Design review of a minibinder against a Xanthomonadaceae adhesin domain

The site on this adhesin domain-containing protein from Xanthomonadaceae posed a problem of polarity. Its strands and loops carried many acidic and small polar residues, with only scattered hydrophobic ones, so a binder had to find grip while compensating for the water it displaced. No binding measurements informed this review; all structures and effects were predicted.

Target sequence: MRSQHRLLALSLVRTSAWANEDISKVNGRISAEAGQVDGALDTLNGAIEIGAGAQTKSVESVNGSIGLLETDLGTGIETVNGDITVGVGSHGYGGIEVTKPNVSFSFKPSRKLRVVIGPNAVVDGPLQFEREVSLSVQRSAKIGAVTRATARRFDSDVAPQD

Starting binder, a helical protein of 69 residues: SYRSILRRIIRRMIDQLIKLYPDDPDVQPEAEEMLERMENSDMDDEELEKFLQELEEMMEKAKKRKKKK

Modelled complex:
Amino acid sequence: MRSQHRLLALSLVRTSAWANEDISKVNGRISAEAGQVDGALDTLNGAIEIGAGAQTKSVESVNGSIGLLETDLGTGIETVNGDITVGVGSHGYGGIEVTKPNVSFSFKPSRKLRVVIGPNAVVDGPLQFEREVSLSVQRSAKIGAVTRATARRFDSDVAPQD
Amino acid sequence: SYRSILRRIIRRMIDQLIKLYPDDPDVQPEAEEMLERMENSDMDDEELEKFLQELEEMMEKAKKRKKKK
């Protein structure tokens, strides 16, 4: 996989006068609201919540949930240890990746992460999981290919609790 | 991978730290040294996590210096 090393970073912040602002935090919540257009959102410890009418490119967390509601993501979602909700009507043009530390790191997750794809939500890219997740997909939602998990379909507007 | 996401977060945090404190004489040289050190080493998960702690401490110091000035 080579998308990030194309940093065509040479593309360089200067050509991004029309690009979204990136937001990074170590400890802290990131929120985006209607009319807000952001680039990449990253947090180490903290939730990322993107509300209706906001737009972002990518969201990444290490320890913290990621929630979308009626919003579009230009690329993808990545986490190590955070629940993911792609809420009603949201459209992710990239995929979802859940990654894990290497075996030399004594990482012991206490529970499965929850990944919920809500009503009328669309995830165009693949759902790739390196650790156990509980994947629930509302009957009206559309997703890409799934690896290492079985999607549980549900009919209500709210995903079943685990 | 976990190391990849940590490295990506660290790079982005360093870039924003420099942009956030452009007038602090300590920030840019220290941040650039940290970045070069990370890029030129094969840090494992624990080393990267410690590196992130160092970065967090640097950000707090820069924040305090700005508020005192």
């Amino acid at each position: 996989m080579r998308s990030q090393h194309r940093l065509l970073a040479l593309s360089l912040v200067r050509t991004s006068a029309w690009a979204n602002e990136d937001i990074s935090k170590v400890n802290g919540r990131i929120s985006a609201e209607a009319g807000q257009v952001d680039g990449a959102l990253d947090t180490l410890n903290g939730a990322i919540e993107i509300g209706a009418g906001a737009q972002t490119k990518s969201v990444e967390s290490v320890n913290g949930s990621i929630g979308l509601l009626e919003t579009d993501l230009g690329t993808g979602i990545e986490t190590v240890n955070g629940d993911i909700t792609v809420g009603v009507g949201s459209h992710g043009y990239g995929g979802i990746e859940v990654t894990k530390p290497n075996v030399s790191f004594s990482f012991k997750p206490s529970r499965k992460l929850r990944v919920v794809i809500g009503p009328n939500a669309v995830v165009d890219g693949p759902l790739q999981f390196e650790r156990e997740v509980s994947l629930s997909v509302q009957r009206s939602a559309k997703i890409g290919a799934v690896t290492r998990a079985t999607a549980r379909r549900f009919d209500s507007d709210v995903a079943p609790q685990d | 991978s976990y190391r990849s996401i940590l490295r990506r977060i660290i790079r982005r945090m360093i870039d924003q730290l420099i942009k956030l404190y452009p007038d602090d004489p300590d920030v840019q040289p220290e941040a650039e040294e940290m970045l070069e050190r990370m890029e030129n080493s094969d840090m494992d998960d624990e080393e990267l996590e410690k590196f992130l702690q160092e970065l967090e401490e640097m950000m707090e110091k820069a924040k305090k210096r700005k508020k005192k000035k």

The starting binder could not be placed on the target with confidence. It served as the initial working design, meaning the best so far, against which a candidate was compared.

1. When I5M was introduced into the working design, predicted binding improved. The binder now took a defined position, with M5 of helix 1 lying against target E60, V62, E78 and T79. Methionine is longer and more flexible than the branched isoleucine, and plausibly fitted better between the valine and its polar neighbours. I5M was carried forward.

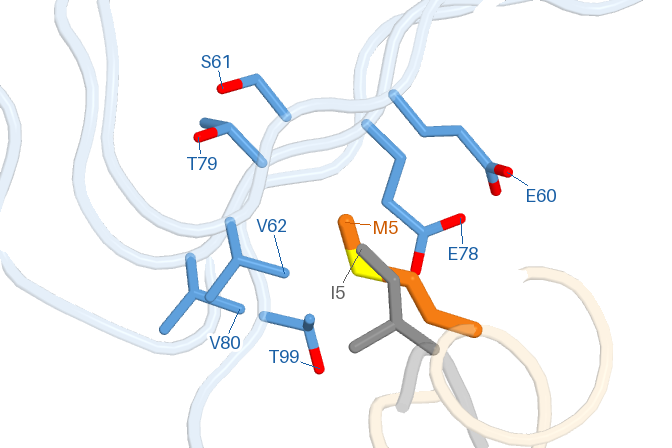
I5M beside target E60, V62, E78 and T79, with the old side chain gray, the new one orange and target residues blue. Each close-up shows one of several predicted models, with close polar atoms joined by dashes; the text goes by what most predictions agree on, which may be fewer bonds.

2. The Y2I+R12K+E46R variant was predicted to be a far worse binder than the working design, and had no reliable placement. Binder Y2 had rested on target V80, T99, K100 and P101, while binder R12 had touched target A40 and formed salt bridges with D42 and E60. Binder E46 had made no lasting contact. Losing the aromatic ring or arginine's broad guanidinium group could each have mattered. The candidate was dropped.

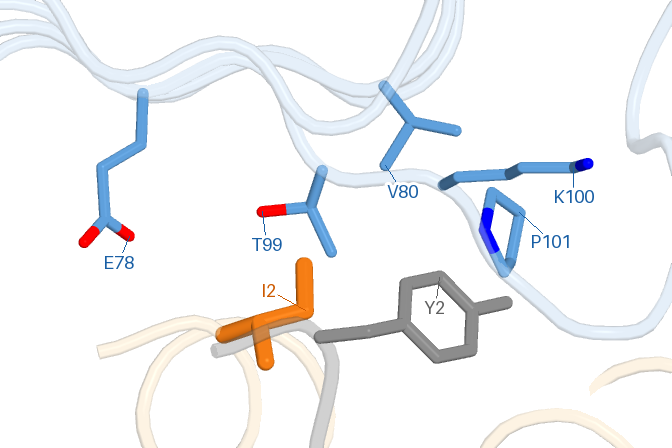
Y2I with target V80, T99, K100 and P101.

3. The Y2F+Q16H+E56D mutations compromised predicted affinity and were not kept. Binder F2 preserved the tyrosine's contacts, including its main-chain hydrogen bond to target T99, and added target F107. However, binder H16 only grazed target S24, whereas glutamine had hydrogen-bonded to the backbone of target D22. The shorter binder D56 lost target V26, and binder I9 left target L44. These losses seemed likelier causes than the missing tyrosine hydroxyl.

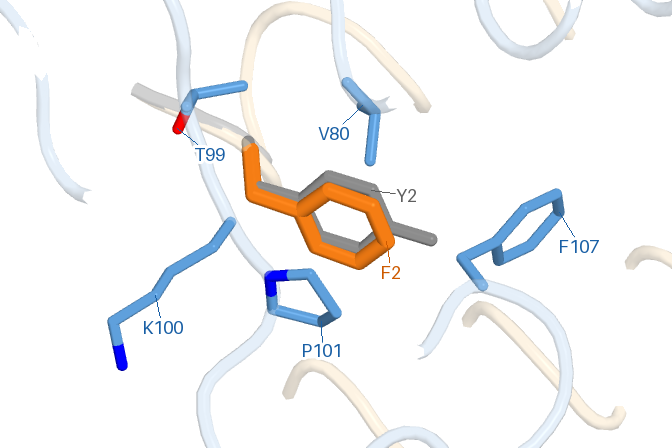
Y2F with target V80, T99, K100, P101 and F107.

4. M5F+R12S+E46D appeared severely detrimental to predicted binding, leaving no credible bound arrangement. A rigid ring may have fitted poorly where binder M5 had met target V62 and T79, and serine at binder position 12 could not supply arginine's salt bridges to target D42 and E60. Position 46 had held no steady contact. The blame could not be apportioned, and the working design stood.

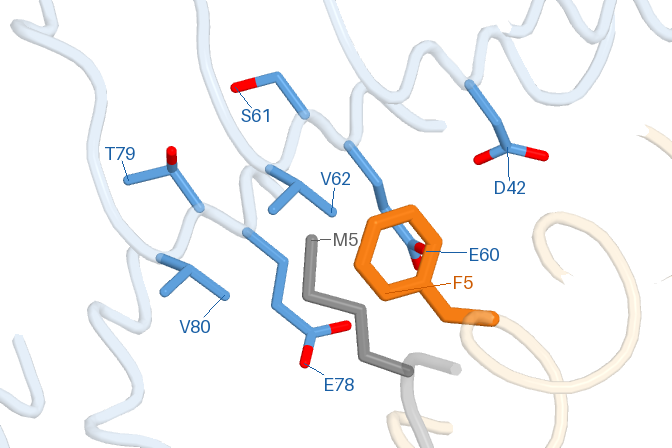
M5F among target E60, V62, E78 and T79.

5. According to the prediction, S1N+R8E+E49F made the binder much worse at holding the target, and its placement became uncertain. Binder R8 had paired with target E60 and E78, so glutamate there would have replaced attraction with repulsion. That was the likeliest explanation, although untested alone. Binder S1 had bonded to target E97 through its main chain, and binder E49 had only brushed target P101. None of the mutations was retained.

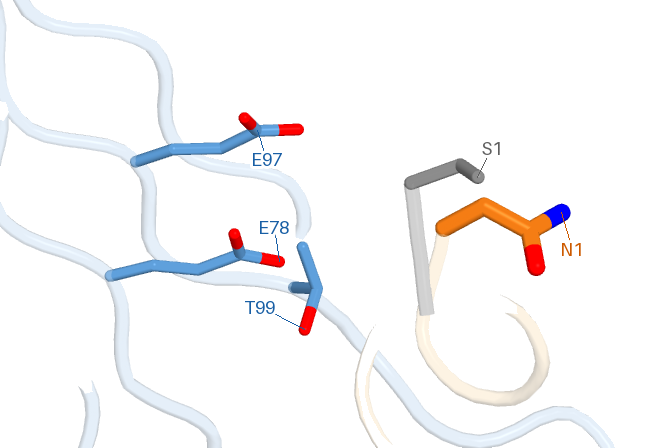
S1N near target E78, E97 and T99.

6. When M59F was introduced, predicted binding was essentially unchanged. Methionine and phenylalanine at this position in binder helix 3 both leaned on target V26. The ring found no additional partner, suggesting that extra hydrophobic bulk had little to offer here. The working design kept M59.

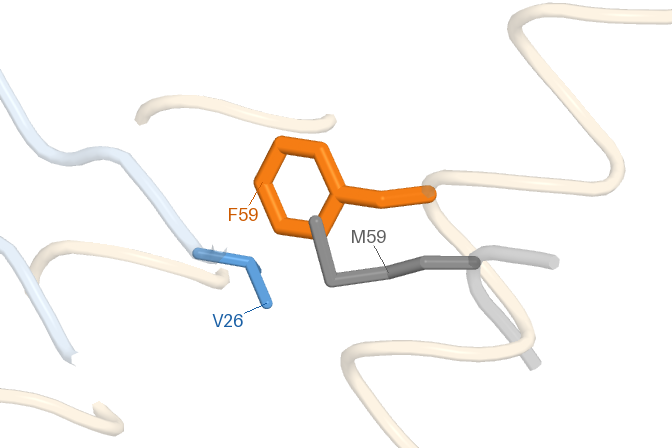
M59F beside target V26.

7. The K19R+E49L+K69Q variant was predicted to bind better than the working design, and replaced it. Binder K19 had lacked a steady partner, but R19 lay against target E21 and formed a salt bridge with it. Binder L49 exchanged glutamate's glancing contact with target P101 for hydrophobic packing against target L44, while position 69 stayed clear of the target. Binder Q16 also gained a hydrogen bond to the backbone of target S24, and binder E56 one to target N27, although binder I9 lost target L44. Either the new ion pair or the leucine contact could have contributed.

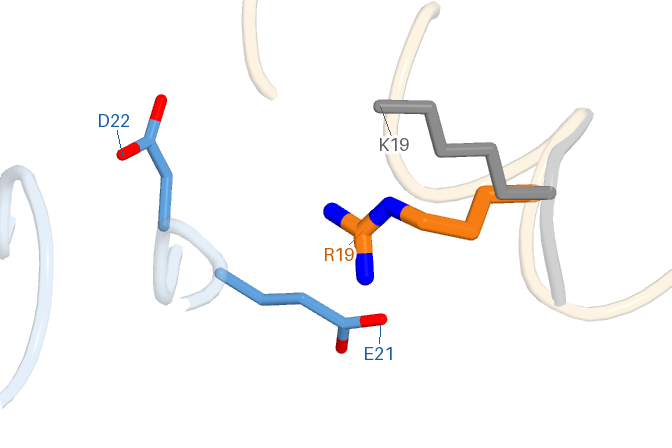
K19R near target E21 and D22, with the old binder superimposed on the new pose.

8. The R12K+D45E mutations sharply compromised predicted affinity, and no dependable pose remained. Binder R12 had spanned target D42 and E60, and binder D45 had hydrogen-bonded to the backbone of target N102. Both substitutions conserved charge, which pointed to geometry: lysine's compact ammonium group cannot bridge carboxylates as broadly as guanidinium. This was the third severe loss involving R12, though always alongside other mutations. The candidate was discarded.

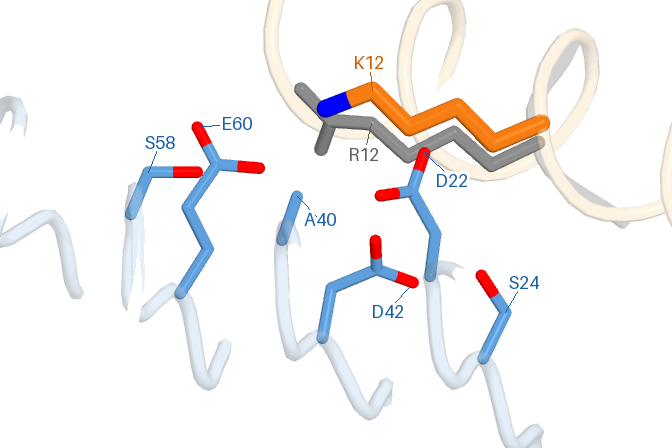
R12K near target A40, D42 and E60, with the variant superimposed on the earlier design's pose.

9. I9L+D44S appeared beneficial to predicted binding, and both mutations were adopted. Binder I9 had touched only target D42, whereas L9 also reached T43 and L44, perhaps because leucine branches farther from the backbone. Binder position 44 made no steady contact in either form. The gain came even though binder M5 lost target E60 and S61, and binder D45 lost its bond to target N102. That bond therefore looked dispensable, adding to the suspicion that R12K had caused the preceding result.

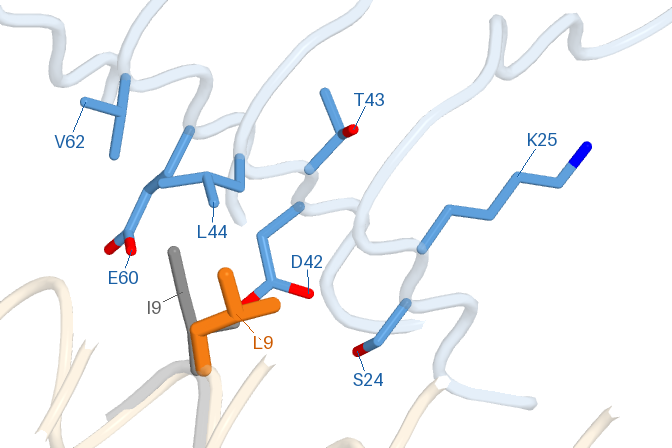
I9L with target D42, T43 and L44.

10. According to the prediction, L49V made the binder no better or worse at holding the target. Leucine had sat against target L44, which the shorter valine scarcely reached. Close packing from this binder position thus seemed to add little, at least with binder L9 also covering that target leucine. L49 stayed.

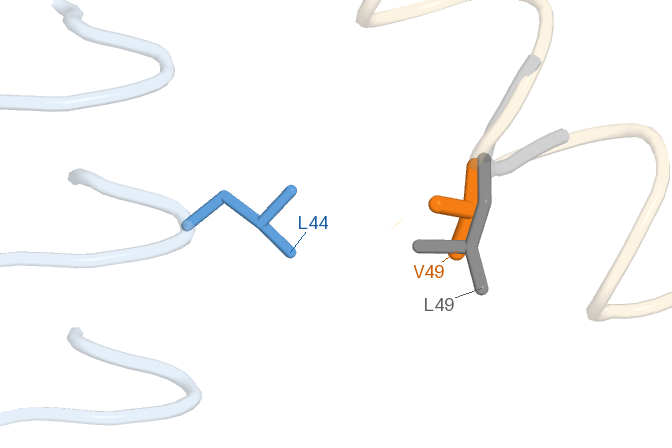
L49V beside target L44.

11. When L9K+R19Y+E56I was introduced, predicted binding was greatly weakened and the binder shifted on the target. Binder K9 formed a salt bridge with target D42 and a hydrogen bond to the backbone of target K25, but gave up leucine's packing on T43 and L44. Binder Y19 lost arginine's links to target E21 and the backbone of D22. Binder I56 still met target V26 but could not hydrogen-bond to N27. Binder M5 and M13 also left target V62 and S24, respectively. The new polar contacts, and a few gained elsewhere, apparently could not offset these losses, and the candidate was set aside.

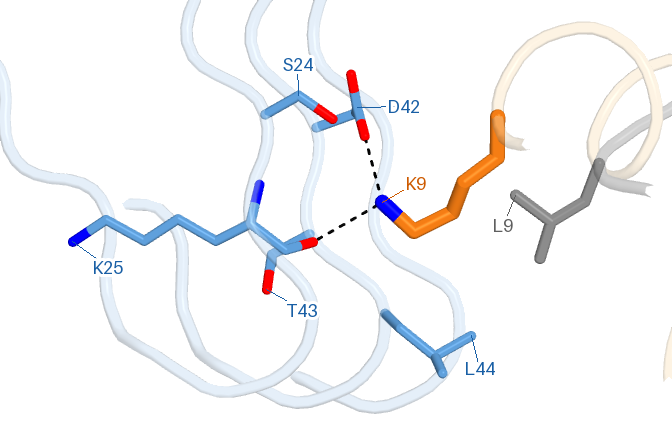
L9K with target K25, D42, T43 and L44.

12. The E56D+M59E+K67A variant was predicted to be a better binder and became the working design. Binder D56 kept glutamate's contact with target V26 and its hydrogen bond to N27, unlike in candidate 3, where aspartate had no steady partner. Binder positions 59 and 67 were not engaged before or after, and binder L9 lost target T43. The contacts did not explain the improvement.

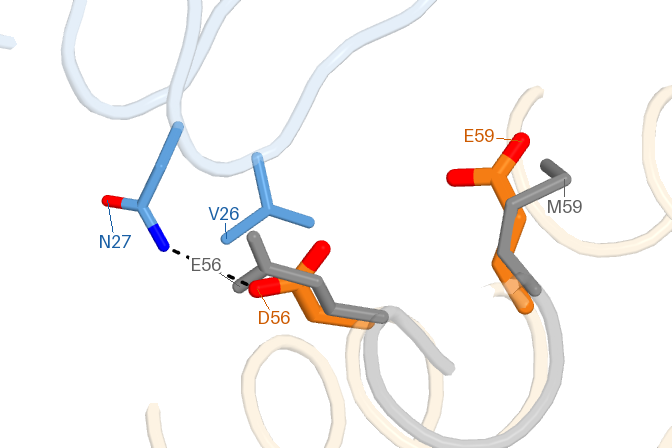
E56D and M59E with target V26 and N27.

13. The M43L+K64A+K66A mutations spared predicted affinity without raising it. Binder position 43 lay in a loop and the two lysines near the end of helix 3, and none engaged the target steadily before or after. Removing these positive charges apparently mattered little, despite the acidic site. The working design was unchanged.

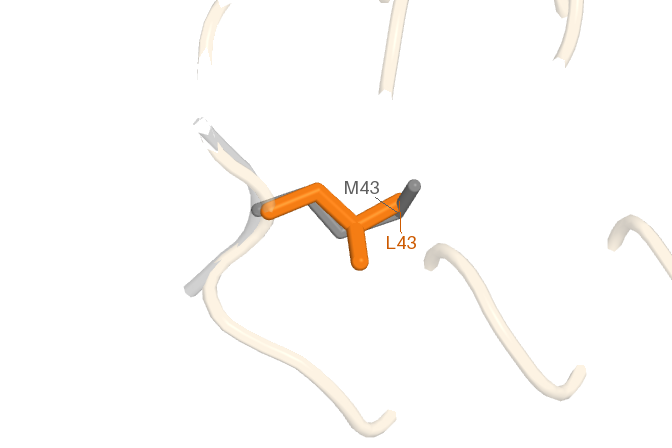
M43L, with no target residue close enough to be drawn.

14. L20K+V27A+K66A appeared inconsequential for predicted binding and was not carried forward. None of these binder positions had a persistent target contact in either form. Although K20 followed R19 in helix 1, it did not pair with target E21, suggesting that a positive charge needed the right orientation to help.

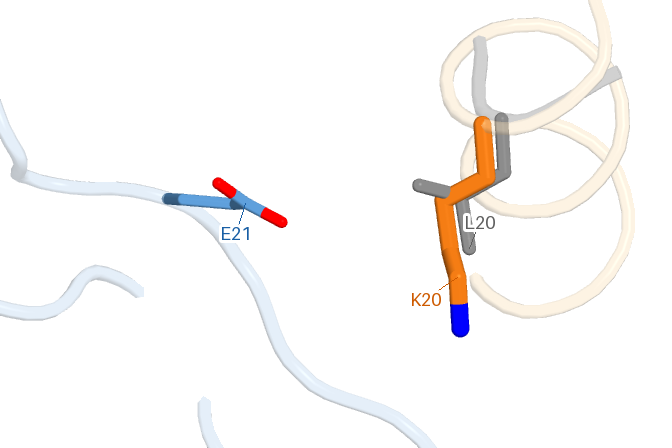
L20K near target E21.

15. According to the prediction, P29R left the binder about equally able to hold the target. Neither side chain at this helix 2 position made a steady contact. Elsewhere, binder L9 regained target T43 and binder R12 added a salt bridge to target D22, while binder R19 lost its bond to that residue's backbone. These exchanges brought no net benefit, and P29 remained.

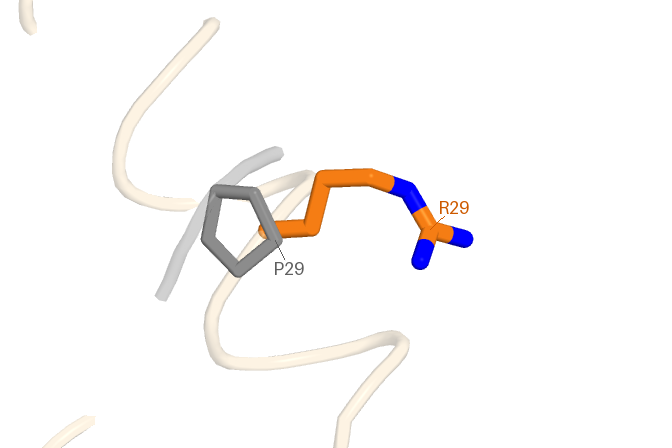
P29R, with no target residue within drawing range.

16. When L9F+R19S was introduced, predicted binding weakened. Binder F9 added target S24, K25 and T43 to leucine's contacts with D42 and L44, but binder S19 lost arginine's hold on target E21 and D22. Binder M5 traded target T79 for E60 and S61, while binder M13 and L52 lost target K25 and V26, respectively. The ring may have displaced its neighbours, or the missing arginine may have been responsible. Neither mutation was kept.

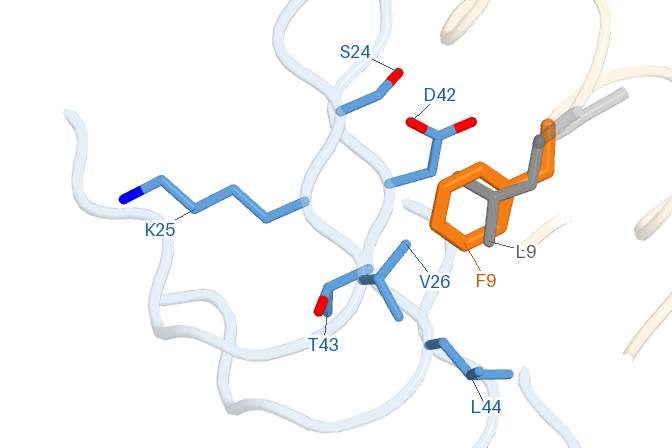
L9F among target S24, K25, D42, T43 and L44.

The best design overall was candidate 12, carrying I5M+I9L+K19R+D44S+E49L+E56D+M59E+K67A+K69Q. It was predicted to bind far better than the starting binder, with a confidently modelled interface.

Final sequence: SYRSMLRRLIRRMIDQLIRLYPDDPDVQPEAEEMLERMENSDMSDEELLKFLQELDEMEEKAKKRKAKQ

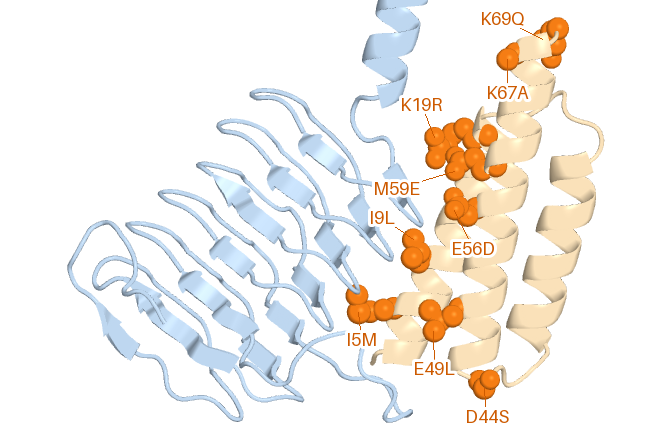
The final complex, with the target pale blue, the binder pale orange and side chains that differ from the start as orange spheres.

The predictions favored a binder whose helix 1 combined arginines with medium-sized hydrophobic side chains. Binder R8 paired with target E60 and E78, R12 with D42 and E60, and R19 with E21. Between them, binder M5 covered target V62, E78 and T79, L9 covered D42 and L44, and M13 lay across S24, K25 and V26. Only the benefit of M5 was isolated by a single mutation. An aromatic ring at binder position 2 suited target V80, K100 and P101, and binder Q16 supplied a hydrogen bond to the backbone of target S24.

From helix 3, the favored support was a leucine at position 52 against target V26 and L44, leucine or valine at 49, and an acidic side chain at 56 bonding to target N27. The predictions argued against reversing the charge of binder R8, replacing R12 even with lysine, removing R19, or putting phenylalanine at position 5 or lysine or phenylalanine at 9, although each warning came from combined mutations.